# Fitting a nanobody to metallopeptidase toxin 4

The target is metallopeptidase toxin 4 from Streptomyces, and the sequence used here may cover just one domain of it. The binding site centers on two helices and the loop between them, with neighboring strands and loops along one edge.

Target sequence: MNLTVEVAQLFGRREIVRQVKRLAPLAAREITYTVPGRLAEVRIVVTGPKALPGLIVEAETALLDGEPSRSHASRELRETRQLARTAQARAVPTPEGGAVLLVNAMEHRTTHEVAVTLVHELTHAAQFTRRGVLERIVGDRNDAYGLRRQRPREAREYLREVEEHEREAYEAEYLADRIA

Starting nanobody: QVQLVESGGGPVEAGGSLRLSCAASGRTYDILSMAWFRQAPGKEREFLSVLKWLFGTPSIADSVKGRFTMSRDPAKITVYLQMNGLKPEDTAVYYCAAGEVVGLDLETIREEMDDWGQGTQVTVSS

Backbone model:
Amino acid sequence: MNLTVEVAQLFGRREIVRQVKRLAPLAAREITYTVPGRLAEVRIVVTGPKALPGLIVEAETALLDGEPSRSHASRELRETRQLARTAQARAVPTPEGGAVLLVNAMEHRTTHEVAVTLVHELTHAAQFTRRGVLERIVGDRNDAYGLRRQRPREAREYLREVEEHEREAYEAEYLADRIA
Amino acid sequence: QVQLVESGGGPVEAGGSLRLSCAASGRTYDILSMAWFRQAPGKEREFLSVLKWLFGTPSIADSVKGRFTMSRDPAKITVYLQMNGLKPEDTAVYYCAAGEVVGLDLETIREEMDDWGQGTQVTVSS
Repeated sequence: MNLTVEVAQLFGRREIVRQVKRLAPLAAREITYTVPGRLAEVRIVVTGPKALPGLIVEAETALLDGEPSRSHASRELRETRQLARTAQARAVPTPEGGAVLLVNAMEHRTTHEVAVTLVHELTHAAQFTRRGVLERIVGDRNDAYGLRRQRPREAREYLREVEEHEREAYEAEYLADRIA
Repeated sequence: QVQLVESGGGPVEAGGSLRLSCAASGRTYDILSMAWFRQAPGKEREFLSVLKWLFGTPSIADSVKGRFTMSRDPAKITVYLQMNGLKPEDTAVYYCAAGEVVGLDLETIREEMDDWGQGTQVTVSS
């Protein structure tokens, strides 16, 4: 497992960045022992609220079968801005089976908040390695960007899985108490 | 409403090197790609290089591959063009561009750039 931390389009917040660097390997160890799946390549990117939506869209488009039209990309960017307005973080799989974890430094005040976020997002990174999960995410993202339509049954299955995976990630947040 | 400011141009002797910088300011959160172009007198604007922000290995035009490289500052919205082995035919105004484009379709990249800098002159003497 390779775990890296980098900064993108963020001015300041050096202490939060330091805590992400310190806590990320500790959180990864807790997830590896507790959450079904594994951690492949994980790239943590600490950023701010204004850049976060664009970085999410960039990460998602790396999953696509080709280049989305400008109108689809713009629509997805607008929708992502709406949904991510006060988001603490977002996890996106990579085509190779790893994950990009985008962390909004401005939504974190304490070391414990950083630990909770890292545990939550690393749980998603482990979920991405489970059988069929990456393929369903790729299918949904290609449909959203207009490259390949998914069937209504596939869309419903994806949404159920997202809800289950989010509940699991919240349930795992107690692991943050072990590292901060 | 993005402002792009190029710097680092100027006169240089053939065989020399220059490093151009482009800093973005304003509403920079919509920038998903940044690119370098150049325009020699009497010619059309020529694509040189482009990168995306997260997953960017730069794409470099064949005409300058091996001599020019593109990079970014990991923490800011700033890109660089390192130009080595400069020749008189590299004399041009060099432009920085930025857009919401996440693709690398080089045939359409010029039309997909949303914002352009004012340019910086590079003059290579023999």

Residues are numbered sequentially along each chain, with no antibody numbering scheme. Every structure and binding outcome here is a prediction, with no experimental measurement behind it.

In the starting model, the nanobody's three binding loops share the site. CDR1 lies against the target's K50, G54 and R81, CDR2 gathers around the target's E58, and CDR3 reaches the target's T61, R70 and R81. Each mutant carries one new mutation and is compared with the current lead, the best design up to that point.

## CDR2 and the helix around E58

Is the nanobody's F55K mutant predicted to improve on the starting design?

Result: No, it is a step backward. The binder's F55 rests on the target's E58, A59 and A62, and its backbone hydrogen-bonds to E58. With lysine there, the nanobody cannot be placed reliably on the target. A positive charge near a glutamate looks attractive, but a flexible, charged chain is probably a poor substitute for a flat, nonpolar ring.

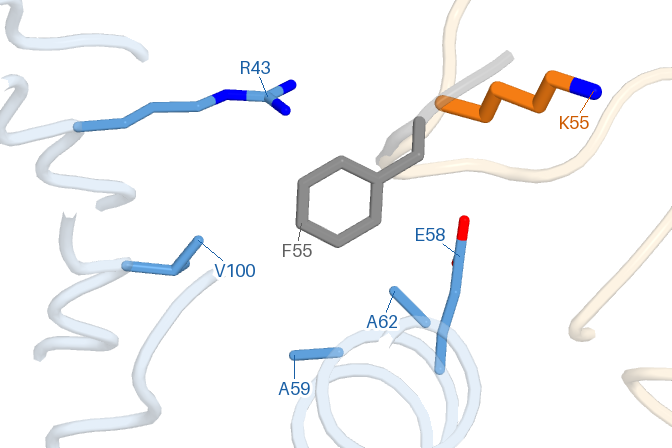
F55K near the target's R43, E58, A59, A62 and V100, with the old side chain in gray, the new one in orange and target residues in blue. Here and below, any dashes link polar atoms that lie close in one sampled model; the discussion ignores those that don't recur across predictions.

Does L54W compromise predicted recognition of the target?

Result: No, recognition improves. The binder's L54 lies against the target's V45, L55, E58 and A59, with backbone hydrogen bonds to R43 and E58. Tryptophan keeps the L55 and E58 contacts and trades the rest for A8 and Q9, so its broad ring likely helps by spanning helix and loop.

Nearby, the binder's Y29 now touches the target's A51, its K52 hydrogen-bonds to T61, and its F55 exchanges A62 for R43. The L54W mutant becomes the current lead.

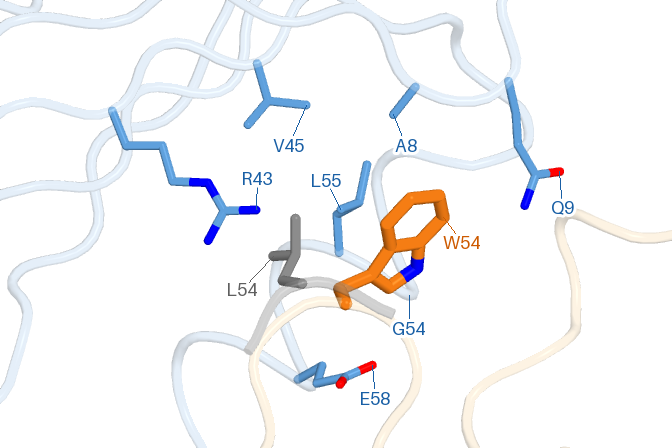
L54W among the target's A8, Q9, R43, V45, L55 and E58.

## CDR1 beside K50 and A51

Say we put Y29W into the binder. Is the forecast a gain, a loss or no real change in binding?

Result: A gain. The binder's Y29 touches the target's Q9, K50 and A51 and makes a backbone hydrogen bond to Q9. Tryptophan keeps only K50 and A51, so the contacts alone do not explain the improvement. Its larger ring may cover the alanine and the nonpolar stem of the lysine more effectively. Y29W joins L54W in the current lead.

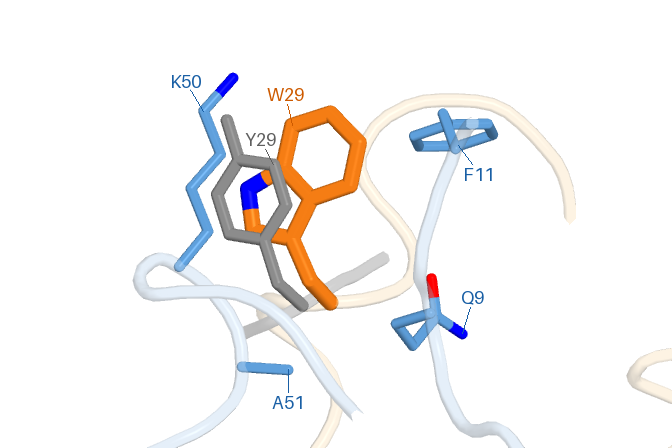
Y29W beside the target's Q9, F11, K50 and A51.

Does W29I compromise computed binding relative to the current lead?

Result: Yes, severely. Isoleucine still meets the target's K50 and A51 and adds Q9, but a compact, branched side chain presumably cannot cover them as tryptophan does. The binder's T28 also loses a hydrogen bond to Q9, and its framework residue R72 comes close to the target's R43, bringing two positive charges together. Tryptophan stays.

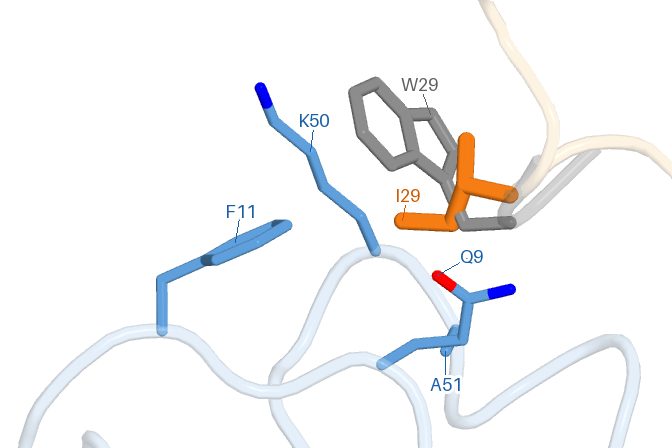
W29I with the target's Q9, F11, K50 and A51.

## The CDR2 tip and the CDR3 contact with E67

Is W53R expected to hold the target more firmly than the current lead does?

Result: No, much less firmly. In the lead, the binder's W53 engages the target through a backbone hydrogen bond to E58. Arginine keeps that bond and adds contact with Q9, while the binder's T28 and I77 also make new contacts with Q9. None of this accounts for the drop. The tryptophan may support the shape of CDR2, and we keep it.

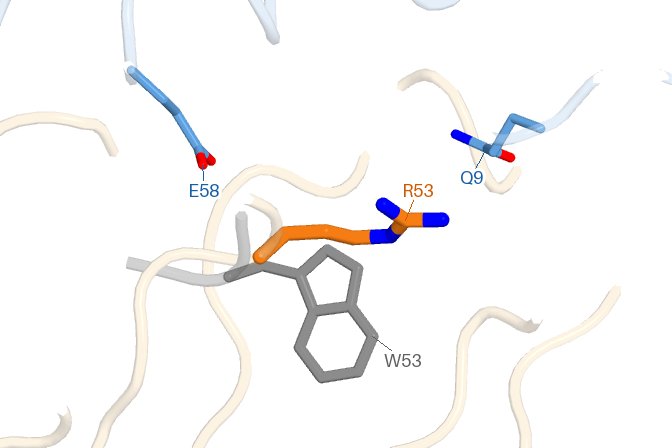
W53R near the target's Q9 and E58.

Is F55V a predicted improvement on the current lead?

Result: No, it is a big step backward. By now the binder's F55 nestles among the target's R43, L55, E58, A59 and V100, still with its backbone bond to E58. The valine mutant has no dependable binding pose. Valine is nonpolar too, but it is probably too short to fill a pocket that spans the helix and adjacent strands.

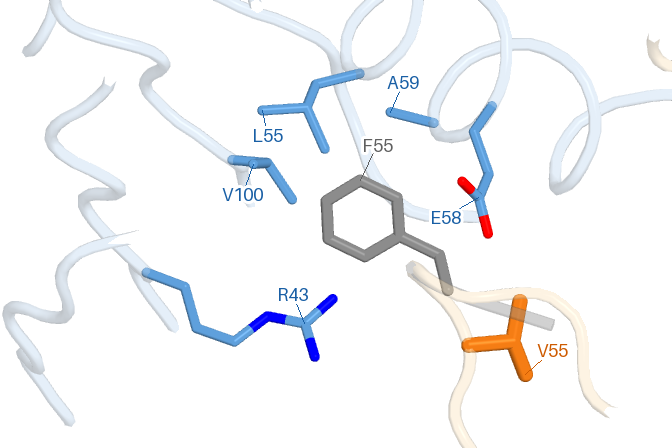
F55V among the target's R43, L55, E58, A59 and V100.

Does L104M compromise recognition of the target in the model?

Result: Yes, recognition suffers. The binder's L104, in CDR3, makes a backbone hydrogen bond to the target's E67. Methionine loses that bond and only grazes E67 and P68, and a new backbone bond from the binder's T28 to the target's Q9 does not compensate. Leucine may hold this stretch of CDR3 in position, which would explain how a mild side-chain swap can undo a backbone interaction.

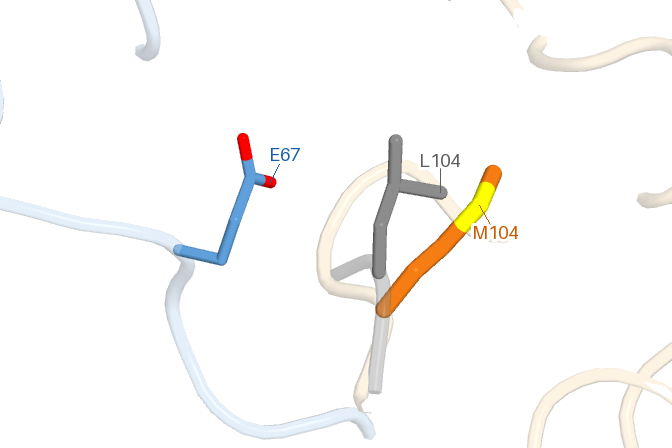
L104M next to the target's E67.

Suppose we introduce F55Y. Should we expect a gain, a loss or no real change in binding?

Result: A large loss. Tyrosine adds just a hydroxyl to the ring that sits among the target's R43, L55, E58, A59 and V100, yet no trustworthy pose emerges. The hydroxyl may be crowded or buried without a partner. Together with the lysine and valine mutants, this suggests that the pocket selects for both the shape and the nonpolar character of phenylalanine.

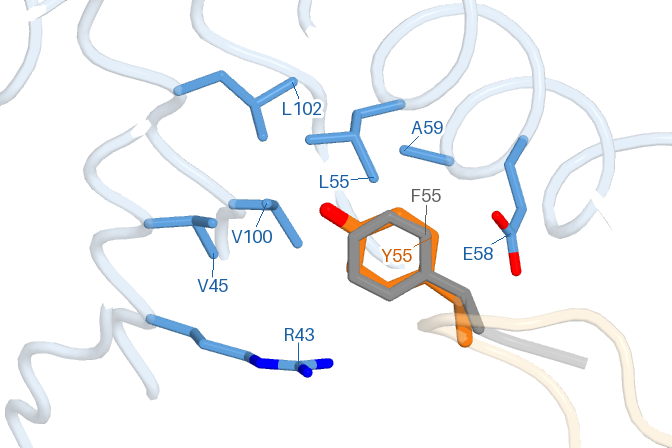
F55Y with the target's R43, V45, L55, E58, A59, V100 and L102.

Does L104P weaken predicted binding relative to the current lead?

Result: Yes, by a wide margin. As with methionine, the backbone bond to the target's E67 disappears, leaving only a glancing contact, and the binder's T28 gains a backbone bond to Q9. Both replacements seem to disturb how CDR3 meets E67. Proline, which restricts the backbone and has no amide hydrogen, may disturb it more. Leucine remains.

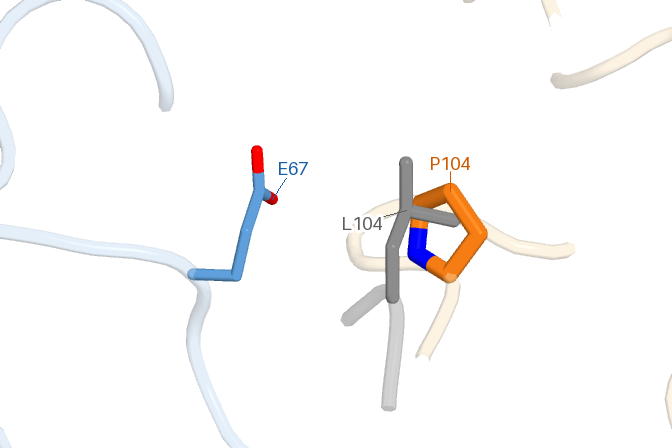
L104P next to the target's E67.

## CDR2 and CDR1 along the helix

Does G56K leave the target more firmly bound in the model?

Result: No, far less firmly. The binder's G56 only brushes the target's E58, and the lysine mutant cannot be positioned with any confidence. With so little contact to lose, the cause may lie within CDR2. Glycine allows backbone angles that other residues resist, and these could be needed to present the binder's W54 and F55.

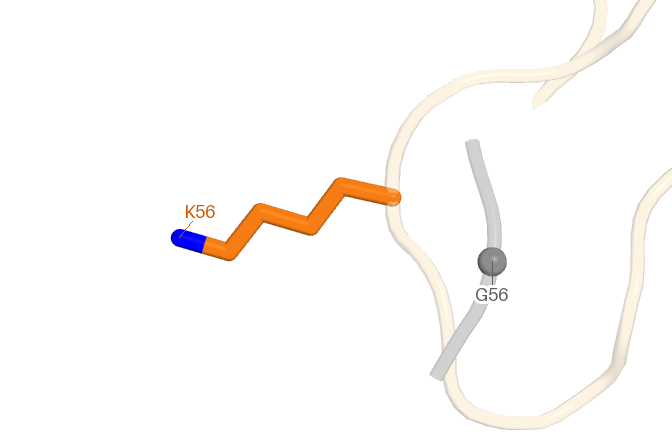
G56K, with the mutant laid onto the earlier design's pose and no target residue close enough to be drawn.

Does L32N come out as a predicted improvement on the current lead?

Result: No, it is a major step backward. The binder's L32 sits against the target's G54 and L77, bridging the two helices. Asparagine makes no lasting contact, and the whole pose shifts. The binder's W29 leaves the target's K50 and A51, and its T28 loses the bond to Q9.

In the shifted pose, the binder's F55 reaches the target's V45 and L102 and its S59 hydrogen-bonds to E67, but these gains fall short. A polar amide probably cannot anchor CDR1 on this nonpolar patch.

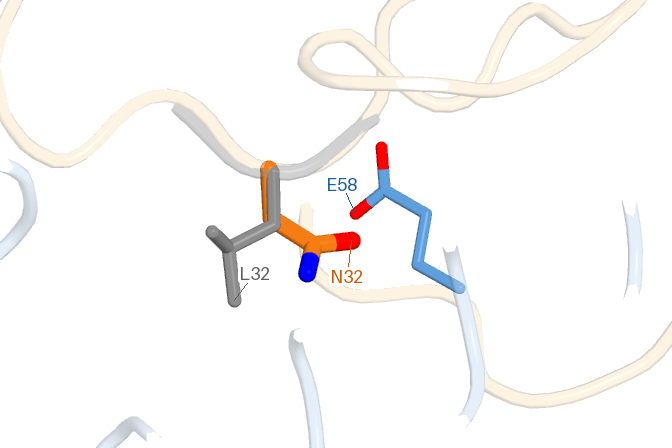
L32N near the target's E58, with the old binder laid onto the new pose.

Does W29L compromise modeled recognition of the target?

Result: Yes, recognition is weaker. Leucine touches the target's Q9 and K50 but lets go of A51. The binder also loses the hydrogen bond from its T28 to Q9 and the salt bridge from its E100 to R81, although its V101, E112 and D114 gain interactions with the target's R70. Leucine and isoleucine both trail tryptophan, which supports the idea that this surface prefers a broad ring. The lead is unchanged.

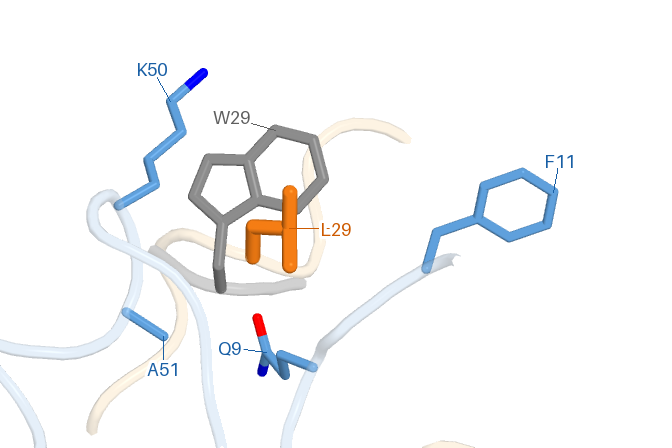
W29L beside the target's Q9, F11, K50 and A51.

## CDR3 and the stretch from E67 to R70

Say we make G103D. Is the prediction a gain, a loss or no real change in binding?

Result: A heavy loss. The binder's G103 passes lightly over the target's E67, P68 and A73, and with aspartate there the model finds no convincing pose. There may be no room for a side chain, and a negative charge near E67 could add repulsion. This one mutant cannot separate those explanations. Glycine stays.

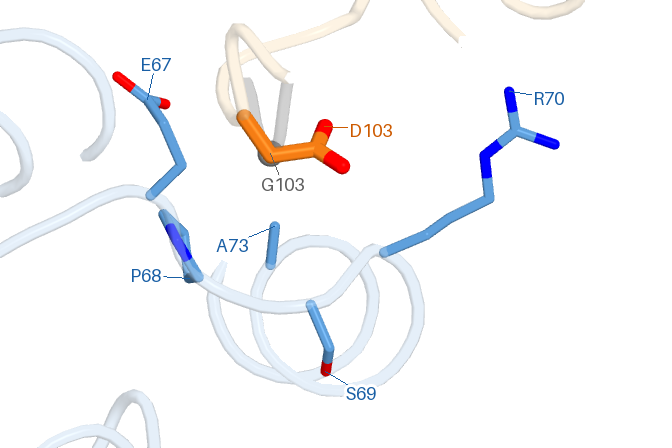
G103D near the target's E67, P68, S69, R70 and A73.

Does D105R compromise expected binding relative to the current lead?

Result: No, it is an improvement. The binder's D105 has no stable contact with the target. Arginine reaches across to lie against the target's E67 and S69 and hydrogen-bonds to the backbone of E67. Its length and hydrogen-bond donors seem well suited to this loop, and removing a negative charge near the glutamate may also help. D105R enters the current lead alongside Y29W and L54W.

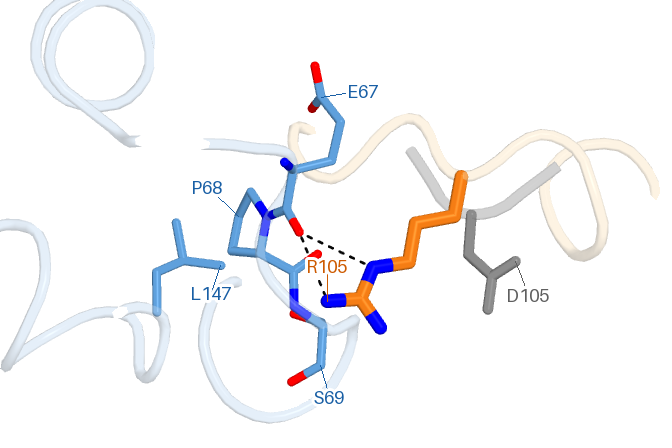
D105R with the target's E67, P68, S69 and L147.

Is E112Y predicted to grip the target more firmly than the current lead does?

Result: Yes, more firmly. The binder's E112 rests against the target's R70. Tyrosine keeps that contact, adds a backbone hydrogen bond to R70 and hydrogen-bonds to the backbone of P68. A ring can lie along an arginine while its hydroxyl finds a polar partner, which may be worth more here than an opposite charge.

The binder's V101 also settles against the target's R70 and S74, and its E111 gains a backbone bond to R70. The salt bridge between the binder's E100 and the target's R81 is lost, but the mutation is kept.

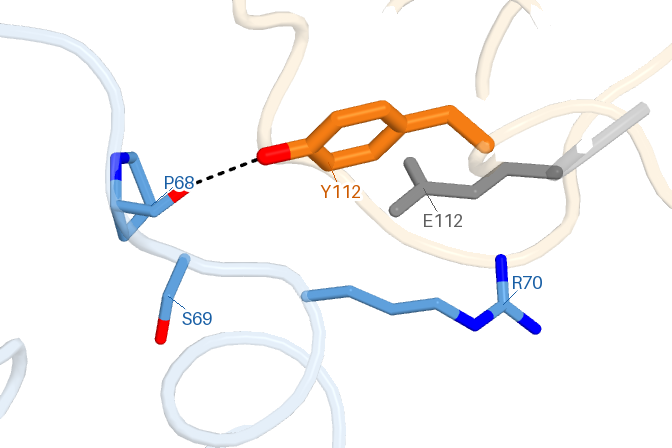
E112Y beside the target's P68, S69 and R70.

## The assembled interface

The best design overall is Y29W/L54W/D105R/E112Y. It is predicted to bind far better than the starting nanobody, and its interface is modeled with confidence.

Final nanobody: QVQLVESGGGPVEAGGSLRLSCAASGRTWDILSMAWFRQAPGKEREFLSVLKWWFGTPSIADSVKGRFTMSRDPAKITVYLQMNGLKPEDTAVYYCAAGEVVGLRLETIREYMDDWGQGTQVTVSS

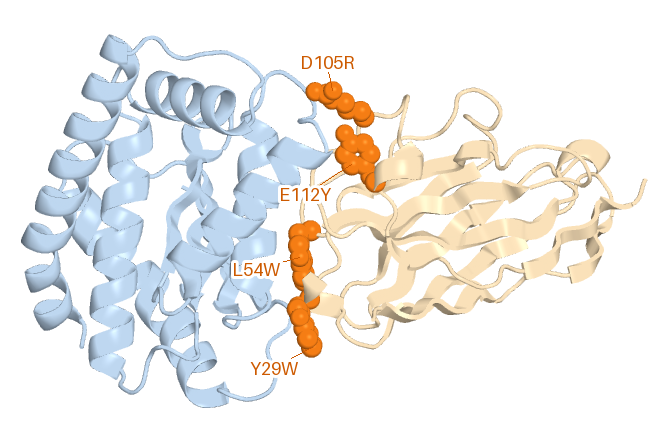
The whole final complex, with the target in pale blue, the binder in pale orange and the side chains that differ from the start as orange spheres.

## What this target wants from a binder

Around the helix carrying the target's E58, the predictions favor large nonpolar side chains. The binder's W54 spans that helix and the loop at A8 and Q9, while its F55 fills the pocket beside the target's R43, A59 and V100. Both hold E58 through their backbones. In CDR1, the preferred residues are tryptophan at binder position 29, over the target's K50 and A51, and leucine at 32, against G54.

Along the target's E67 to R70 stretch, the predictions favor long side chains that combine packing with hydrogen bonds to the target's backbone, as the binder's R105 and Y112 do. Binder position 104 does best with leucine, which preserves the backbone bond to E67. Salt bridges complete the modeled interface, joining the binder's D30, K52 and D114 to the target's R81, E67 and R70, respectively.

The predictions argue against smaller aliphatic residues at binder position 29, a polar residue at 32, and lysine, valine or even tyrosine at 55. They also favor leaving the binder's W53, G56 and G103 alone. These residues make little side-chain contact with the target, yet the charged replacement tried at each brings a large predicted loss.